Interviewer: The starting design is a nanobody against a rhodanese domain-containing protein from the 50 kb inversion clade, possibly just one domain of it.

Target: MEGTEFHQDVVTVDVRAAKDLLGSAGYRYLDVRSVEEFNKSHVENAHNVPYMFITEAGRVKNPDFVAQVLAICKSEDHLVVACNSGGRSFRASVDLIDSGFKHIVNMGGGYSAWVDAGFAGNKPAEDLKTSCKFRP

Starting nanobody: QVKLEESGGGLVQAGRSLRLSCAASEHTSSIFLMGWFRQAPGKERESVAVINARDDSTSYADSVKGRFTISRDNAKKTLYLQMNSLKPEDTAVYYCAALLGGRRGSFSWGQGTQVTVSS

Co-folded model of the target and the binder:
């Protein structure tokens, strides 16, 4: 987690730079945390595609991650990729770049640093309505 | 650290054009991305246009698409913003910015140039 994983094609930025990119210049936030983490609190208008699932046996990689991202984004899209603290999102960024995404930045410090910097998270109203369709 | 200096701002009538320039005073080989940002009084700074330093691919804010064009001249180390069909809503201080690659990149900012669009 302190881990400074390095891949020469992955650019990691701090949360202020990520916020500046997400303004209005077409960068979108890709949240690679679990659905459970996302549903508790997330960046407004973020897209969620989990990079890993949390099980009793530990974390299990999402084998469909890249395909699921391609279902909601094009490889030429501009993405800020984030998890809770930066580790999952770095690895997710590597996988996306290796699959042909050209405009990926990893947000260092993740959603934790975003909240610590005082930037707002939101609870999605549309997800709650969708959840009602699938839940009692 | 890269030093950035903007020029080309001013007072202009709506519907007219301006071209902003930004000179980088040092080598830019480590720059990952450059961009133009703007801040109107009482508002948060917003990204207007960005350009990838490796392949010149661009992205624009919806409010400026089709009107503004970001470009750069690698030989002169200069970033440009061509602003056509200006509107009063485009009134702001415009900042040039550069993002260096690395483990925890942040933007380096110019001093800003005022653009004022009168109706």
């Amino acid at each position: 987690m302190e881990g400074t994983e390095f891949h020469q094609d992955v650019v990691t930025v701090d949360v202020r730079a990520a916020k500046d990119l997400l303004g209005s210049a077409g960068y979108r936030y890709l949240d690679v945390r679990s659905v459970e983490e996302f549903n508790k609190s997330h960046v407004e208008n973020a897209h969620n595609v989990p990079y890993m699932f949390i099980t009793e046996a530990g974390r299990v990689k999402n084998p469909d991650f890249v395909a699921q991202v391609l279902a909601i984004c094009k490889s030429e899209d501009h993405l800020v990729v984030a998890c809770n603290s930066g580790g999952r999102s770095f690895r997710a960024s590597v996988d996306l770049i290796d699959s042909g995404f050209k405009h990926i930045v990893n947000m260092g410090g993740g959603y934790s640093a975003w909240v610590d910097a005082g930037f707002a998270g939101n609870k999605p109203a549309e997800d709650l309505k969708t959840s009602c369709k699938f839940r009692p | 650290q890269v030093k950035l200096e903007e020029s080309g701002g001013g007072l202009v009538q709506a519907g007219r054009s301006l071209r902003l320039s930004c000179a980088a005073s040092e080598h830019t080989s480590s720059i990952f991305l450059m961009g133009w940002f703007r801040q109107a009084p009482g508002k948060e700074r917003e990204s207007v246009a960005v350009i990838n330093a490796r392949d010149d691919s661009t992205s624009y804010a919806d409010s400026v698409k089709g009107r503004f064009t970001i470009s750069r001249d690698n030989a002169k180390k200069t970033l440009y913003l061509q602003m056509n069909s200006l509107k009063p809503e485009d009134t702001a201080v415009y900042y040039c910015a550069a993002l260096l690659g690395g483990r925890r990149g942040s933007f380096s900012w110019g001093q800003g140039t005022q653009v004022t669009v009168s109706s």

How does it sit?

Designer: Every structure and outcome here is a computed prediction, and none is a measurement. Numbering runs sequentially along each chain, without an antibody scheme. The binder's CDR1 and CDR3 cover the target's V11, V13, A17, L21 and V105, and CDR3 forms backbone hydrogen bonds with target T12 and D14. CDR2 reaches target A25, H78 and H103. The framework joins in too, with binder F37, R45 and W109 around target D20, and binder E46 and S47 at target S24.

Interviewer: Take N52S in CDR2. The binder's asparagine only grazes target K102 and H103. What happens?

Designer: The candidate is level with the parent, meaning the best design so far, and is set aside. Serine still brushes target H103, and such light contact probably matters little.

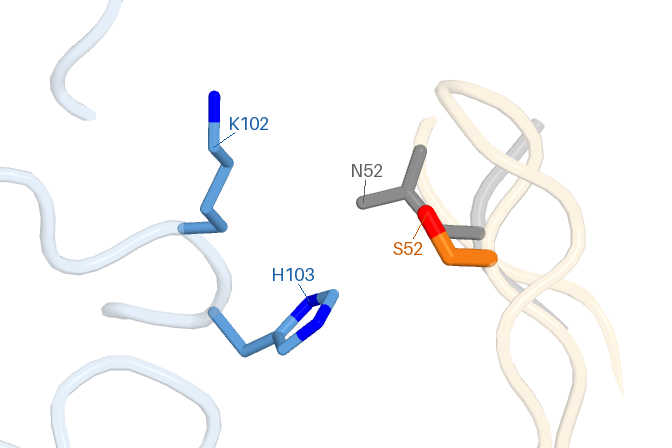
Binder substitution N52S beside target K102 and H103, with the old side chain gray, the new one orange and target residues blue. Each close-up shows one of several predicted models, with close polar atoms joined by dashes; the description keeps to bonds found in a majority of the models.

Interviewer: What about R54K, also in CDR2, where the arginine just reaches target D9?

Designer: Predicted binding is essentially unchanged, so the parent stays. Lysine keeps the positive charge but has no lasting target contact, suggesting the arginine's reach adds little.

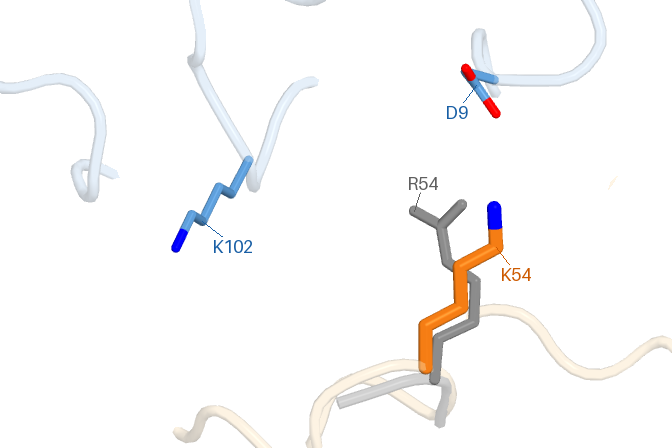
Binder substitution R54K with target D9 and K102.

Interviewer: Now S106V and F107P together in CDR3. The serine skims target D14 and A17, while the phenylalanine lies against target A17, D20 and L21.

Designer: This candidate comes out far behind in the prediction and is dropped. It has no reliable placement on the target. Proline removes the aromatic ring and constrains the backbone, and valine adds branching next door. Either could disturb the loop, and the pair doesn't separate their effects.

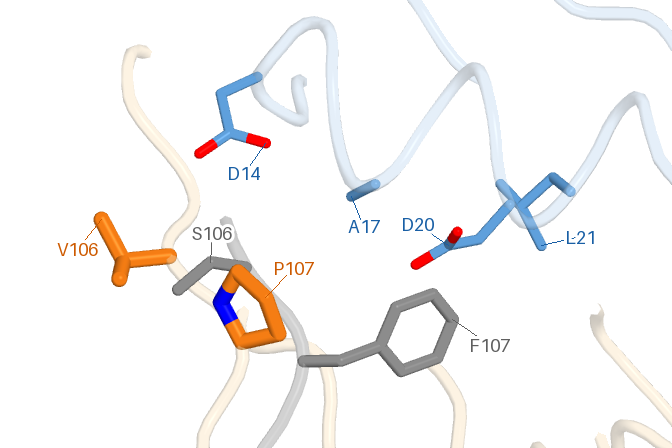
Binder substitutions S106V and F107P with target D14, A17, D20 and L21.

Interviewer: And F107L alone, replacing that same ring over target A17, D20 and L21?

Designer: It is predicted to bind more weakly, so phenylalanine stays. Leucine holds on to target A17 and D20 but loses L21. Being hydrophobic seems insufficient here, and the ring's reach probably matters for covering this helix.

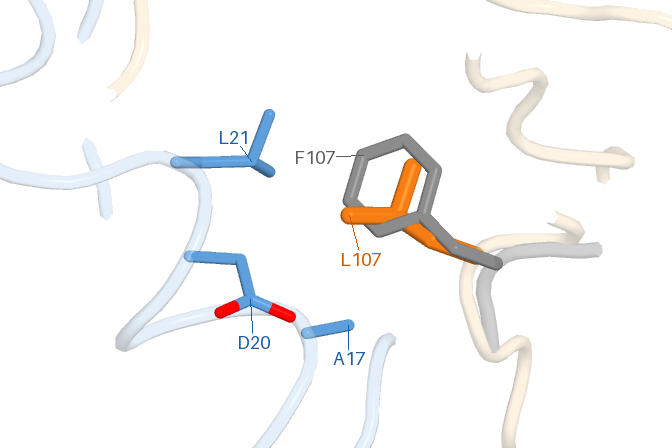
Binder substitution F107L with target A17, D20 and L21.

Interviewer: How does S106A fare, given the serine's faint contact with target D14 and A17?

Designer: The prediction hardly moves, and the parent is retained. Alanine skims the same residues, so the hydroxyl looks dispensable.

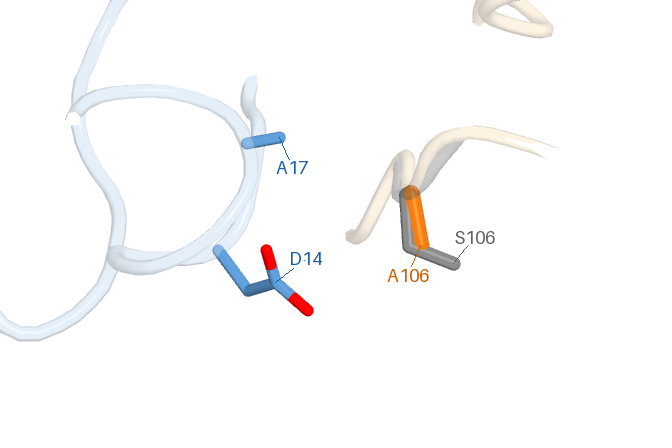
Binder substitution S106A with target D14 and A17.

Interviewer: Next is L99R in CDR3, where the leucine rests on target V13.

Designer: That is expected to hurt badly, and it isn't kept. No dependable bound arrangement emerges. Arginine would bring a long, charged side chain into hydrophobic surroundings, where shedding its water is probably too costly.

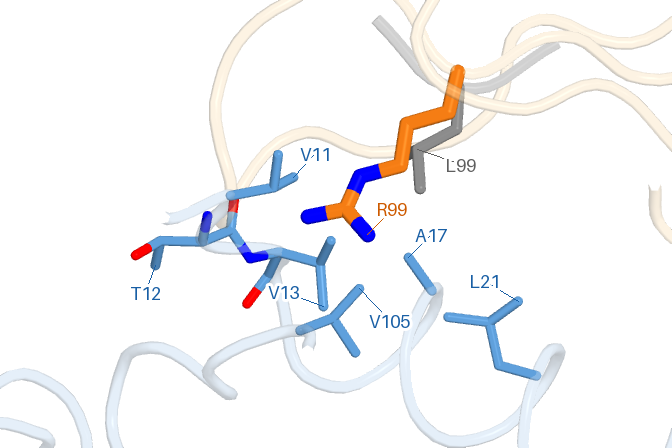
Binder substitution L99R, overlaid on the parent's pose, with target V11, T12, V13, A17, L21 and V105.

Interviewer: What of S59T in CDR2? The serine hydrogen-bonds to the backbone of target A25 and leans on target H78.

Designer: This one comes out ahead in the prediction and becomes the parent. Threonine preserves both interactions. Elsewhere, binder S57 gains packing against target H103, while binder L33 loses it against target Y27. The added methyl may steady the local fit while leaving the hydroxyl available, though the contacts don't settle the reason.

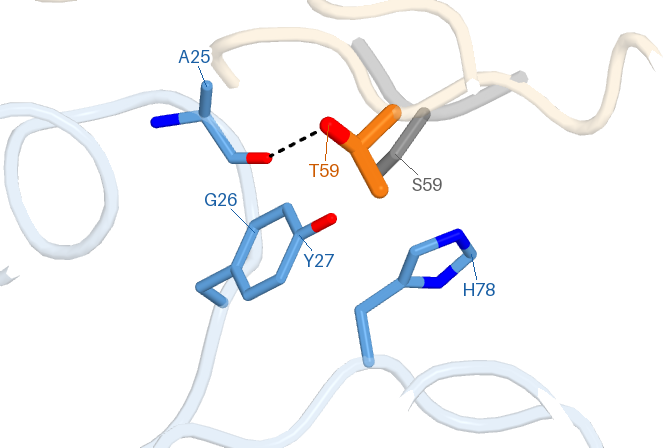
Binder substitution S59T with target A25, G26, Y27 and H78.

Interviewer: In CDR1, the binder's phenylalanine covers target V11 and V105. What does F32V do?

Designer: Weaker binding is predicted, so the parent stands. Valine touches target V11 but no longer V105, presumably because it is too short to span both. Binder D55 and S57 also lose their hold on target H103, and S57 on target H78. New contacts, including a salt bridge from binder R54 to target D9, apparently don't compensate.

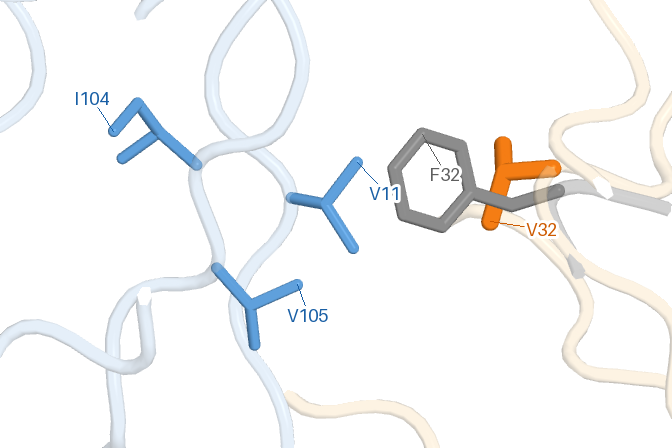
Binder substitution F32V with target V11, I104 and V105.

Interviewer: Back to the leucine on target V13, with L99V.

Designer: The candidate falls behind in the prediction, and leucine remains. Valine scarcely reaches target V13, although binder S106 picks up a hydrogen bond to target D14. Taken with the arginine result, this suggests the position needs both nonpolar character and enough length.

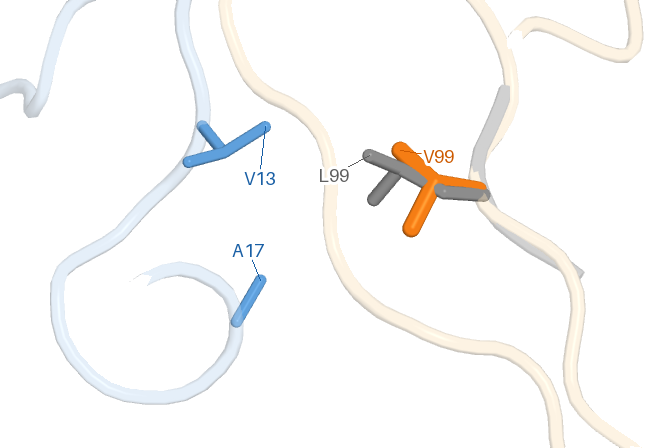
Binder substitution L99V with target V13 and A17.

Interviewer: And R103P in CDR3? That arginine makes only glancing contact with target T12.

Designer: It is expected to hurt and isn't carried forward. Proline grazes target T12 just as lightly, so the local contacts don't explain it. Binder D55 and S57 lose their interactions with target H103, and S57 its bond to target H78, so a more constrained loop may shift how the nanobody sits.

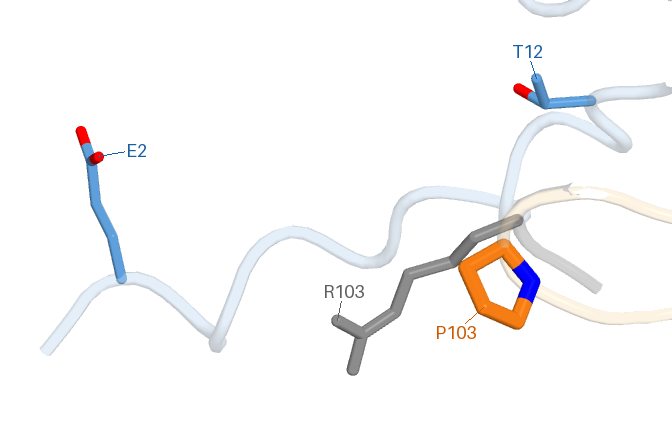
Binder substitution R103P with target E2 and T12.

Interviewer: F107Y adds a hydroxyl to the ring lying over target A17, D20 and L21. How does that go?

Designer: It is predicted to bind much more weakly and is discarded. The candidate has no trustworthy pose to inspect, but the hydroxyl may be crowded or buried without a partner. Since leucine also trails, this site appears to suit phenylalanine's particular size and nonpolar edge.

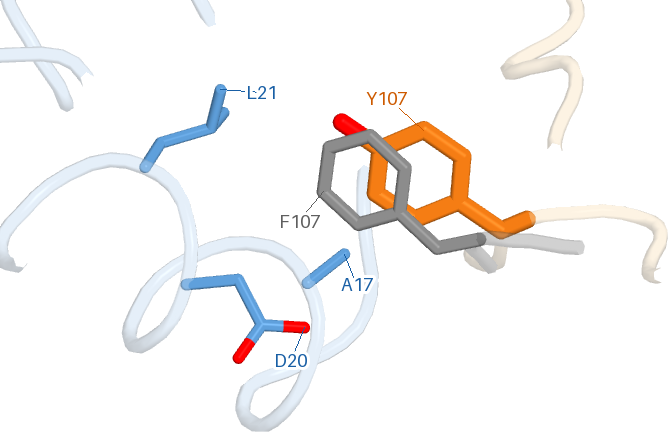
Binder substitution F107Y with target A17, D20 and L21.

Interviewer: Consider F32Y with G105Y. The binder's F32 spans target V11 and V105, and its G105 in CDR3 pairs backbone to backbone with target T12 and D14.

Designer: Together they are predicted to bind more tightly, making this the new parent. Binder Y32 keeps both valine contacts. Binder Y105 retains the backbone bonds and lays its ring on target V11, T12 and V13. Binder R104 now leans on target T12, while binder G102 loses its backbone bond there and binder S57 loses its bond to target H78 and its packing on H103. Covering more nonpolar surface is a plausible benefit, but neither substitution appears alone, so neither can take the credit.

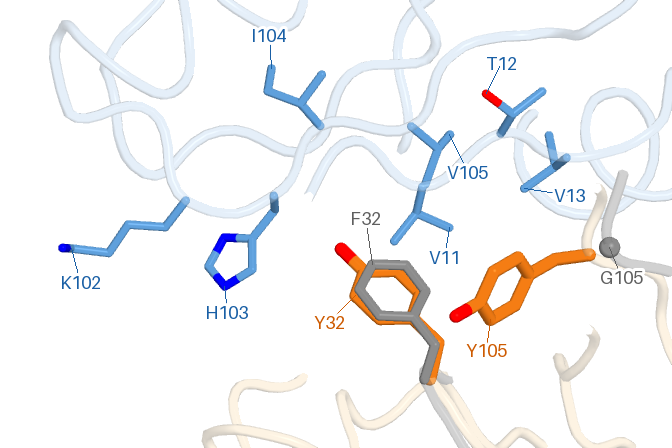
Binder substitutions F32Y and G105Y with target V11, T12, V13, K102, H103, I104 and V105.

Interviewer: On that parent, what does L99S do to the leucine's contact with target V13?

Designer: The candidate lands far behind in the prediction, so leucine stays. No convincing pose is found. Serine is short and polar, and probably leaves the hydrophobic patch unfilled. That fits valine falling short and arginine being chemically mismatched.

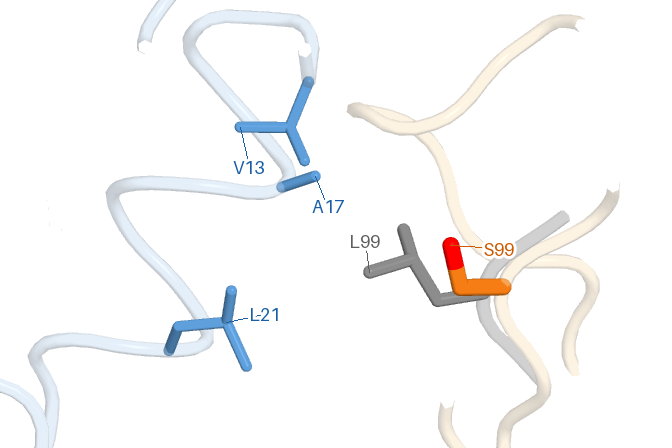
Binder substitution L99S, overlaid on the parent's pose, with target V13, A17 and L21.

Interviewer: How about T59Y? The threonine bonds to the backbone of target A25 and nestles against target A25 and H78.

Designer: That is expected to hurt, and threonine is kept. Tyrosine lies along target S24, A25 and G26, giving up the backbone bond and the H78 contact. Binder E46 and A61 lose their interactions with target S24, though binder S47 gains packing there. Serine and threonine both hold a hydroxyl close to the main chain, whereas tyrosine's is probably too far out.

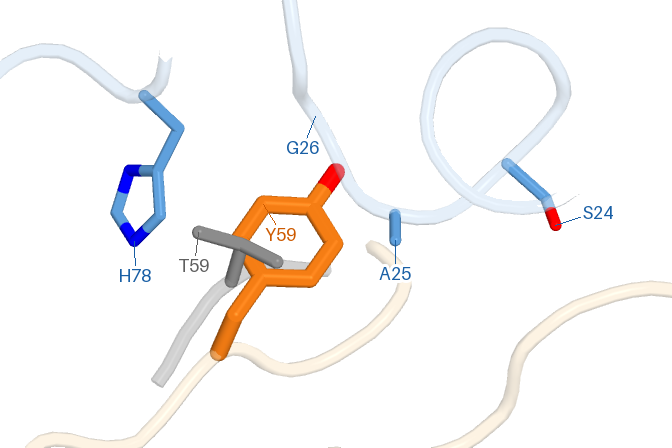
Binder substitution T59Y with target S24, A25, G26 and H78.

Interviewer: And V50F in CDR2, where the valine only brushes target A25?

Designer: Tighter binding is predicted, and the substitution is adopted. Phenylalanine settles against target L21, A25 and Y27, apparently filling space that valine leaves open. Binder L99 now reaches target L21, and binder S57 regains its hydrogen bond to target H78. The salt bridge from binder E44 to target K19 is lost, as is binder S47's packing on target A25.

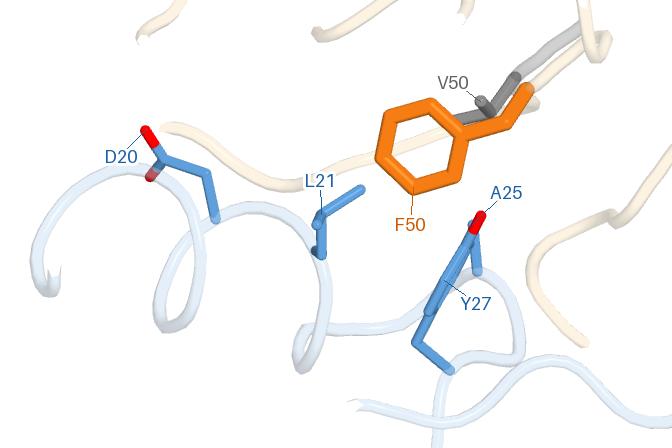
Binder substitution V50F with target D20, L21, A25 and Y27.

Interviewer: Which design is best overall?

Designer: The one carrying F32Y, V50F, S59T and G105Y. It comes out far ahead of the start in the prediction, with a confidently modelled interface.

Final nanobody: QVKLEESGGGLVQAGRSLRLSCAASEHTSSIYLMGWFRQAPGKERESVAFINARDDSTTYADSVKGRFTISRDNAKKTLYLQMNSLKPEDTAVYYCAALLGGRRYSFSWGQGTQVTVSS

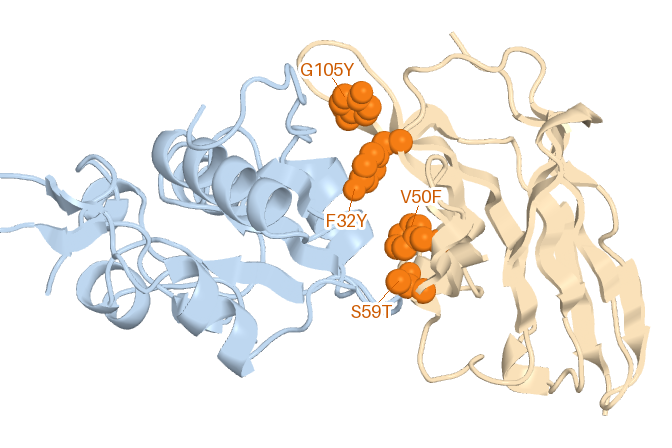
The whole final complex, with the target pale blue, the binder pale orange and side chains that differ from the start as orange spheres.

Interviewer: So what does this target want from a binder?

Designer: The predictions favor well-fitted coverage of its nonpolar surface. On the binder, that means leucine at 99 against target V13 and L21, phenylalanine at 107 over target A17, D20 and L21, and phenylalanine at 50 against target L21, A25 and Y27. They also favor an aromatic ring at binder 32 spanning target V11 and V105. Tyrosine there is supported only together with tyrosine at binder 105, which covers target V11 and V13 while keeping the backbone bonds to target T12 and D14.

Among the polar contacts, binder 59 does best with threonine, whose hydroxyl reaches the backbone of target A25. The framework contacts with target D20 and S24 persist, though no substitution tests them directly. Binder 52, 54 and 106 tolerate the modest swaps tried, without gain.

The predictions argue against shorter, polar or charged residues at binder 99, leucine or tyrosine at 107, a small side chain at 32 and a bulky one at 59. Both candidates with a new proline in CDR3 fall behind as well. Extra bulk seems useful where it fills open nonpolar space and leaves the key backbone hydrogen bonds intact.